Mutating a minibinder against a Ruminococcus hydrolase

The target is haloacid dehalogenase domain protein hydrolase type 3 from Ruminococcus.

Target sequence: MRKILIASDLDNTLIHSYKHRREGDICVELLNGAEQGFMSAKVCSHLSSLPENVELVPLTTRSVAQFERIQLPEGCYTRAITTNGAILIENGIQNEEWRNREKRYADELMPLMEKLRAELDGNEKLNVVRIVDEMYLYISCAKPEYVDEFMDRYGKLTELDVMPSGRKIYFLPPDITKGRALKRLAQGESGAFIIAAGDSTIDLPMLEEADHAIIPEALDPLLKNPNRSVFKGDGDFAEFVVDTLLDKCKE

Starting minibinder: MSVEAYDFDVDEVRALLKKNGHKEPNEENGETVYRLKIDGQKYMLVYVDNPDDSWRLFPLTKSEL

All structures and binding effects described here are computed, not measured in a laboratory.

Q: In the starting binder, strand residue E31 contacts target Q66 and R69, loop residue P51 rests on target N12, and strand residue F58 covers target L31, N32 and A34. What do the mutations E31D, P51R and F58N do together?

A: They are predicted to impair binding, so the start remains the current lead. D31 keeps its polar links, but N58 makes little contact. R51 forms a salt bridge with target D11 while approaching the positive target R62. Repulsion and lost packing may both contribute.

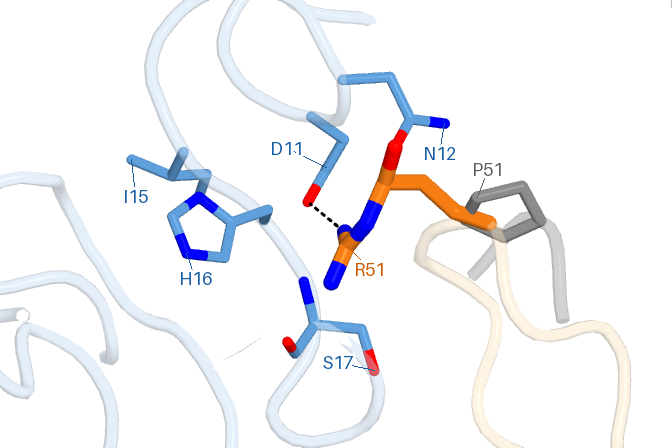
P51R beside target D11, N12 and H16, with the old side chain gray, the new one orange and target residues blue. Throughout, dashed lines are the polar contacts of just the one model drawn; the description keeps to bonds found in a majority of the models.

Q: Binder loop residue D52 hydrogen-bonds to target S17 and touches target K19. How does D52A fare?

A: Predicted binding is about the same, and the mutation is not kept. Alanine loses the bond but lies against target Y18 and K19, suggesting that this carboxylate is dispensable.

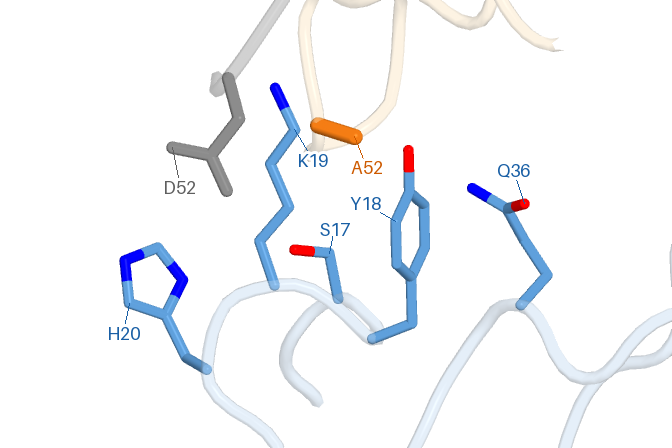
D52A near target S17, Y18 and K19.

Q: The binder's loop residue V3 touches target G33 and A34. On its fourth strand, S54 bonds to target K19, W55 bonds to target N127, and F58 covers the patch around target N32. What follows from V3E, S54D, W55S and F58L?

A: The variant is predicted to bind much like the current lead, which stays. E3 loses steady contact and S55 makes little, while L58 still meets target N32. D54 gains a salt bridge to target K19 and bonds to target S17 and Q36, possibly offsetting the losses.

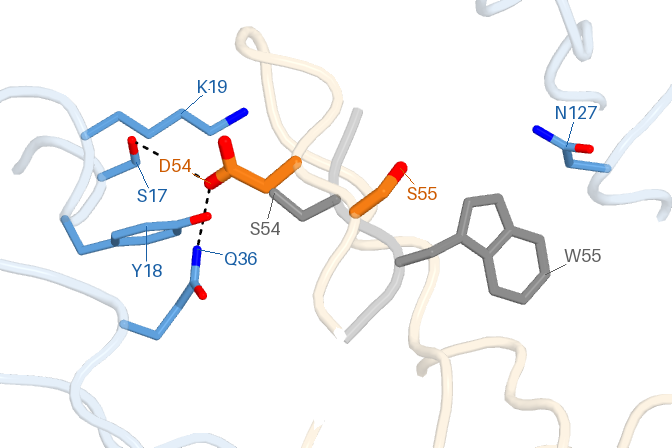
S54D and W55S with target S17, K19, Q36 and N127.

Q: Binder helix residue R14 bonds to the backbone of target E124, the loop backbone at N29 bonds to target R69, and E31 pairs with that same arginine. What is the effect of R14Y, N29E and E31Q?

A: Predicted binding hardly moves, and the step is set aside. Both backbone bonds survive, while Q31 merely touches target R69. The salt bridge from binder position 31 therefore seems optional.

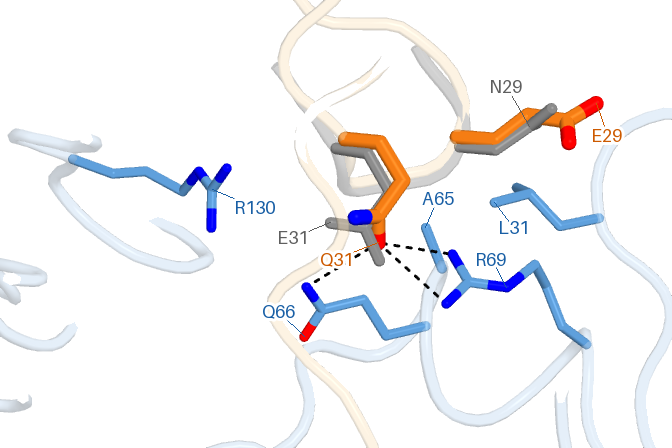
E31Q and N29E near target Q66 and R69.

Q: The binder's loop backbone at G30 bonds to target Q66 and R130, S54 bonds to target K19, and F58 spans target L31, N32 and A34. What about G30Q, S54E and F58Y?

A: This design is predicted to bind worse and is dropped. Q30 adds packing but loses the backbone bond to target Q66, and Y58 retains only target N32. Those losses may outweigh the salt bridge from E54 to target K19.

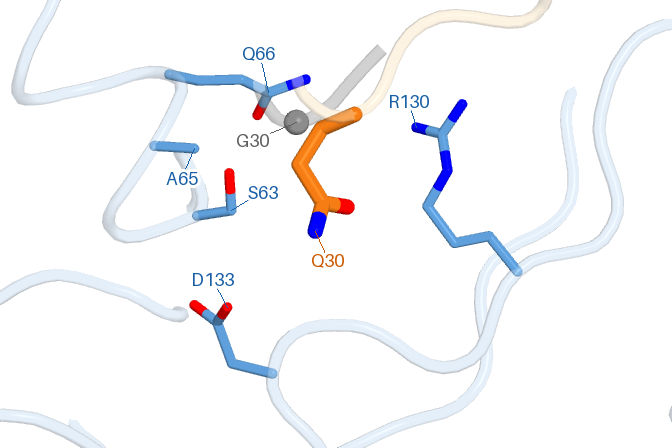
G30Q among target S63, A65, Q66 and R130.

Q: Binder strand residue E27 pairs with target R130, and loop residue D53 touches target R167. Strand residue R56 engages target Y18, E35 and Q36, while F58 covers the patch around target N32. What happens with E27G, D53E, R56Q and F58E?

A: The step is predicted to diminish binding sharply and is discarded. No reliable bound arrangement emerges, so contacts cannot explain the result or single out a mutation.

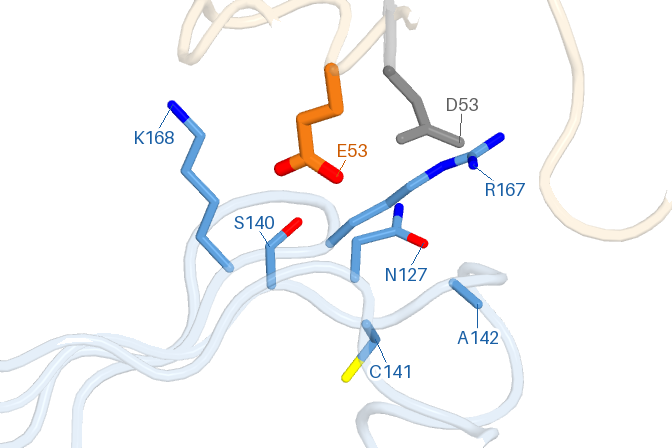
D53E with target S140, R167 and K168.

Q: Binder E31 contacts target Q66 and R69, S54 bonds to target K19, and R56 bonds to target E35 and Q36. How do E31I, S54D and R56H compare with the current lead?

A: They are predicted to impair binding and are not kept. I31 shifts to target L31, D54 pairs with target K19, and H56 engages only target Y18. The binder's backbone also loses bonds to target Q66 and R69, so a thinner polar network is a plausible cause.

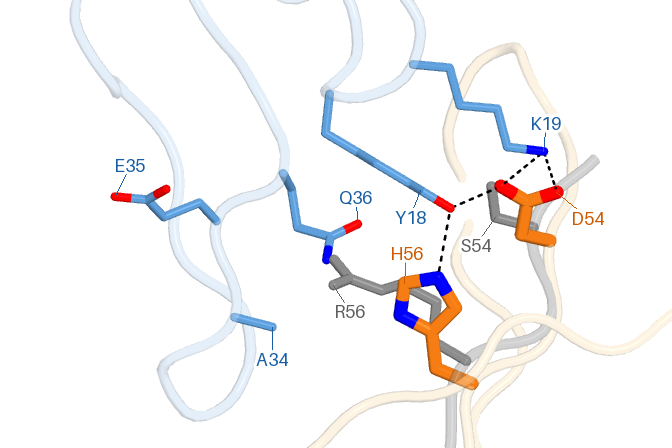
R56H and S54D near target Y18, K19, E35 and Q36.

Q: Binder V3 touches target G33 and A34, E31 engages target Q66 and R69, and D53 lies against target R167. What comes of V3K, E31H and D53Q?

A: Binding is predicted to hold level, leaving the current lead in place. H31 trades its polar links for contact with target L31. New backbone bonds, from K3 to target G33 and from Q53 to target K19, may compensate.

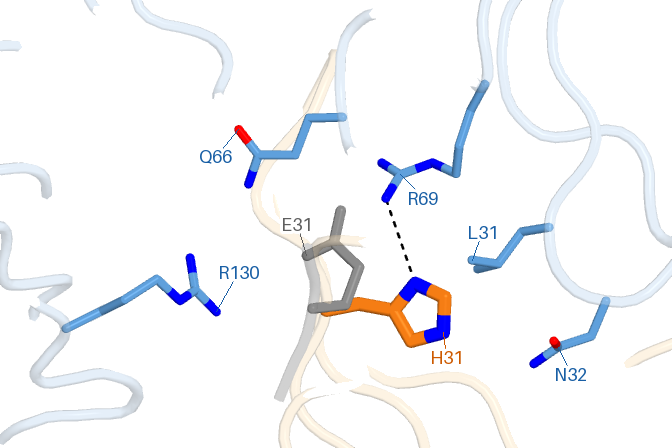
E31H near target L31, Q66 and R69.

Q: Binder loop residue P51 rests on target N12. What does P51L do alone?

A: It is predicted to boost binding, and this design becomes the current lead. Leucine nestles against target D11, I15, H16 and S17, and its backbone bonds to target N12. It probably fills this site more fully than proline, without the charge that arginine brings near target R62.

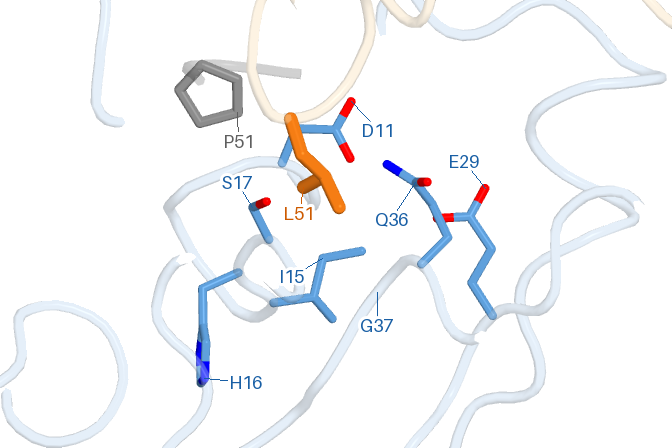
P51L with target D11, I15, H16 and S17, the old binder overlaid on the new pose.

Q: Binder G30 bonds to target Q66 and R130, strand residue M44 touches target N32, and W55 touches target N127. Loop residue D49 links target Q66, R130, Y138 and K168. What results from G30H, M44L, D49H and W55L?

A: The variant is predicted to bind far worse and is dropped. Its placement on the target is too uncertain to read contacts from. Disruption of the D49 network is a reasonable suspect, but nothing isolates it.

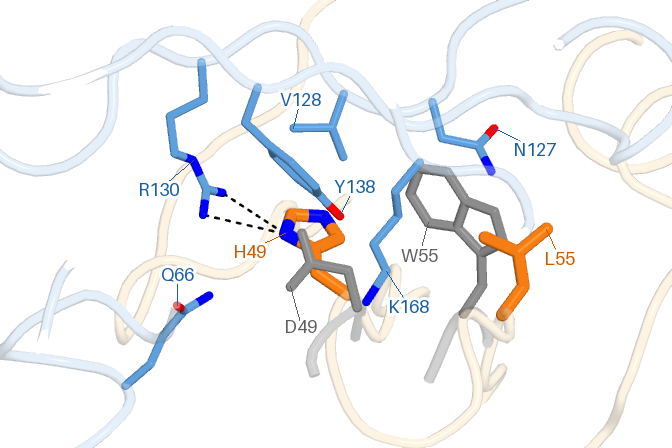
D49H and W55L with target Q66, N127, R130 and Y138.

Q: Binder helix residue V10 grazes target N127, A142 and K143. E31 pairs with target R69, its strand neighbour T32 bonds to target R130, and R56 engages target Y18, E35 and Q36. How do V10Q, E31S, T32E and R56Q fare?

A: Together they are predicted to improve binding, and all four enter the current lead. Q10 bonds to target N127, while E32 lies against target V128 and forms a salt bridge with target R130. S31 bonds to target R69, and Q56 keeps only target Q36. The longer polar side chains at binder positions 10 and 32 may supply the gain, though neither is tested alone.

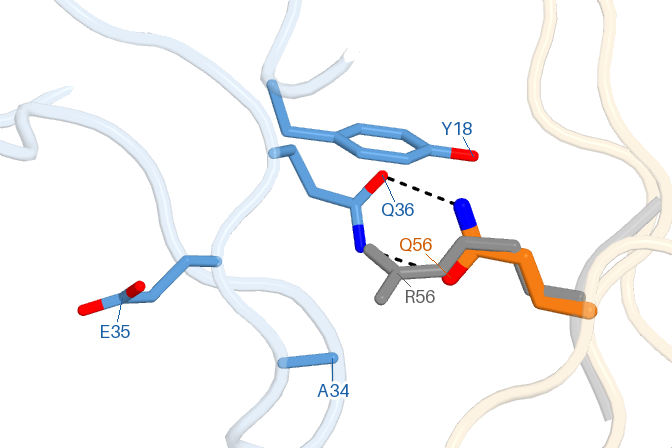
R56Q beside target Y18, E35 and Q36.

Q: Binder loop residue N50 touches target R62 and bonds to target Q66 and R69. What does N50T change?

A: Predicted binding is essentially unchanged, so the current lead stays. Threonine bonds to target R62 and R69 and keeps the same packing, apparently an even exchange between small polar residues.

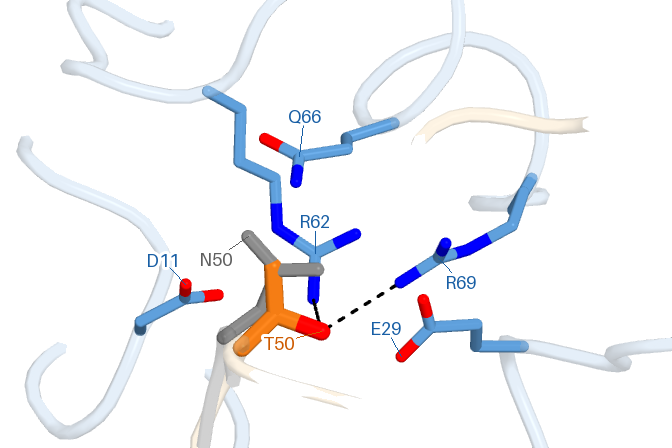
N50T among target R62, Q66 and R69.

Q: Binder F58 now lies against target N32 and A34. What is the effect of F58E alone?

A: It is predicted to diminish binding greatly and is rejected. Glutamate only skims the patch, and binder R14 loses its hold on target E124. This uncharged surface probably suits a hydrophobic side chain better than a carboxylate, which is costly to strip of water.

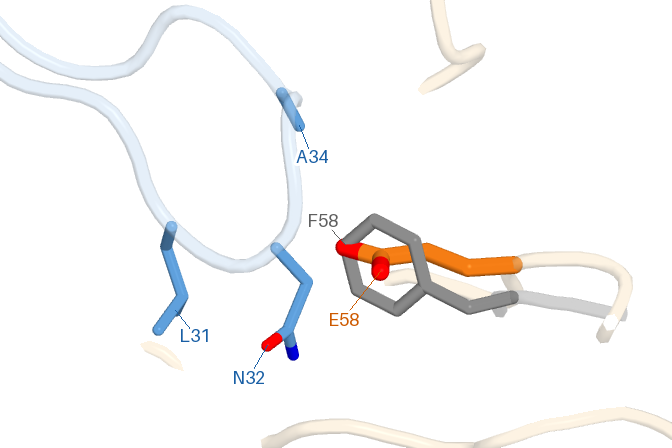
F58E facing target L31, N32 and A34.

Q: Binder W55, on the fourth strand, leans on target N127. How does W55N fare?

A: The design is predicted to bind far worse, yields no dependable complex, and is dropped. Lost aromatic bulk may matter, yet serine is tolerated here in the step that includes S54D. Its companion mutations may compensate, or asparagine may suit this strand especially poorly.

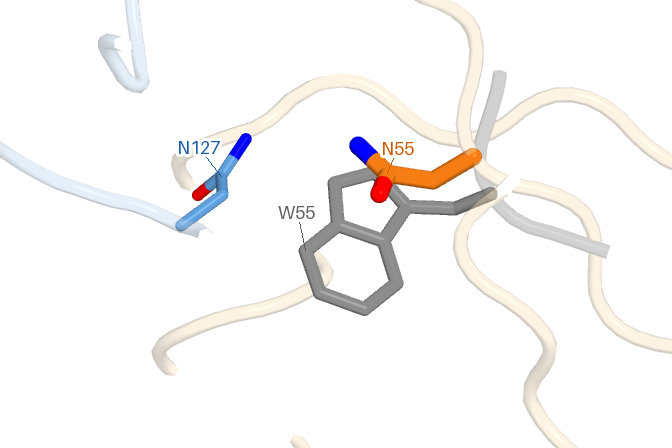
W55N beside target N127.

Q: Binder Q10 bonds to target N127, and N50 bonds to target Q66 and R69. L51 fills the site around target I15, and D53 pairs with target R167. What follows from Q10V, N50P, L51S and D53E?

A: This step is predicted to impair binding and is not kept. V10 and P50 lose those hydrogen bonds, and the small S51 makes scant contact. E53 pairs with both target R167 and K168, apparently too little to offset the losses.

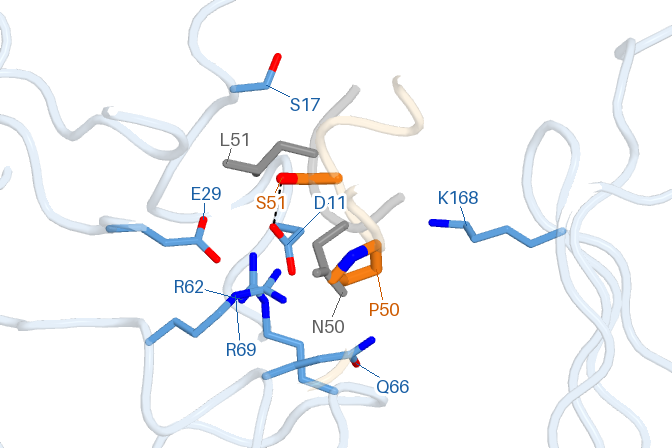
L51S and N50P near target D11, S17, R62 and Q66.

Q: Binder M44, on the third strand, now only brushes target N32. What does M44R do?

A: The mutation is predicted to diminish binding, so methionine stays. Arginine makes the same faint contact, which leaves the result unexplained.

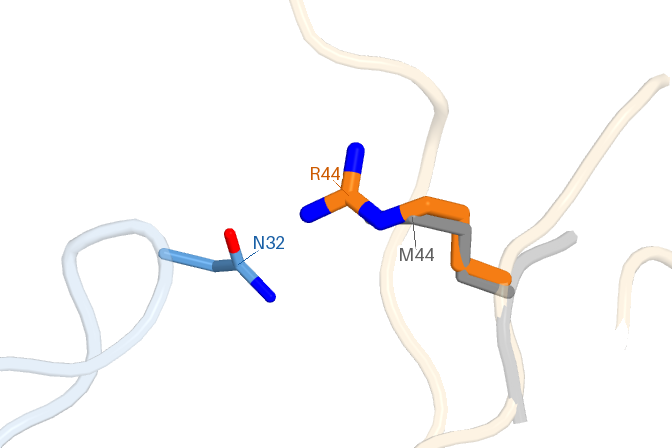
M44R next to target N32.

Q: Binder Q10 bonds to target N127, E27 and E32 both pair with target R130, and N29 contacts target L31 and R69. What happens with Q10D, E27I, N29G and E32D?

A: The variant is predicted to bind worse than the current lead and is discarded. D10 loses its hydrogen bond, I27 cannot form a salt bridge, and G29 gives up target L31. D32 keeps its salt bridge but no longer reaches target V128. Shorter reach and the lost charge pair probably add up.

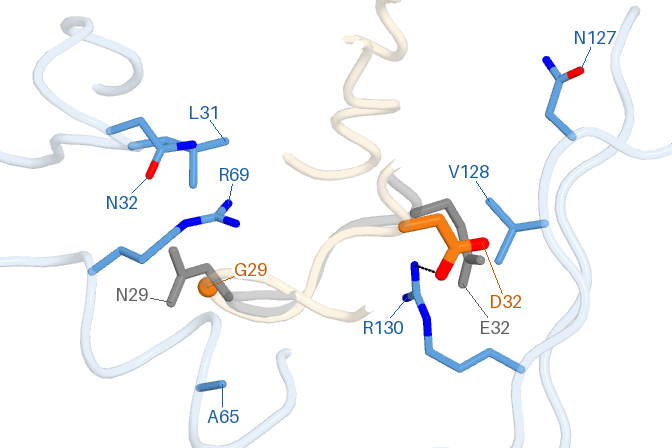
N29G and E32D with target L31, R69, V128 and R130.

Q: Binder helix residue V13 has no lasting target contact, N50 bonds to target Q66 and R69, and Q56 bonds to target Q36. What comes of V13A, N50T and Q56R?

A: The design is predicted to bind better and becomes the current lead. A13 stays out of contact, T50 bonds to target R62 and R69, and R56 regains target Y18 and the backbone of target E35. Binder D11 also gains a salt bridge to target K143. Since N50T alone is neutral, arginine's restored reach is a plausible contributor, but its effect cannot be separated from the others.

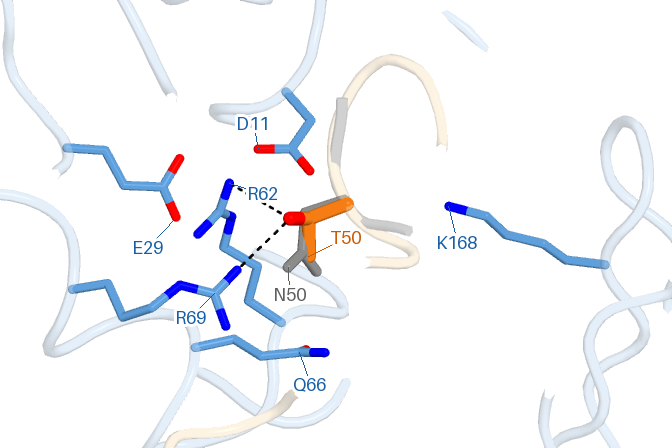
N50T with target R62, Q66, R69 and K168.

This last design is the best overall and is predicted to bind far better than the start. It carries V10Q, V13A, E31S, T32E, N50T and P51L.

Final minibinder: MSVEAYDFDQDEARALLKKNGHKEPNEENGSEVYRLKIDGQKYMLVYVDTLDDSWRLFPLTKSEL

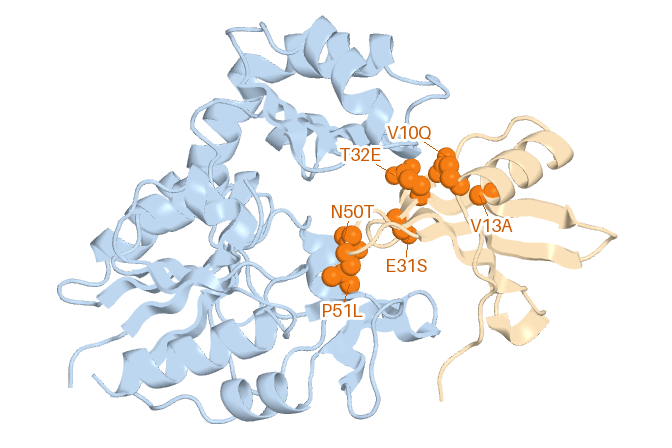
The final complex, with the target pale blue, the binder pale orange and side chains that differ from the start as orange spheres.

Against this target, the predictions favor two hydrophobic anchors, each supported by a single mutation: leucine at binder position 51, against target I15 and H16, and phenylalanine at 58, over target L31, N32 and A34. They also favor keeping binder W55 and M44, for less clear reasons.

Combined steps suggest surrounding target R130 with acidic binder residues at 27, 32 and 49, offering glutamine at 10 to target N127, and using arginine at 56 to span target Y18, E35 and Q36. Binder positions 31 and 52 look more forgiving, and 50 accepts asparagine or threonine. The predictions argue against glutamate at 58, asparagine at 55 and arginine at 44 and, more tentatively, against a small polar or positive residue at 51 or replacing glycine at 30.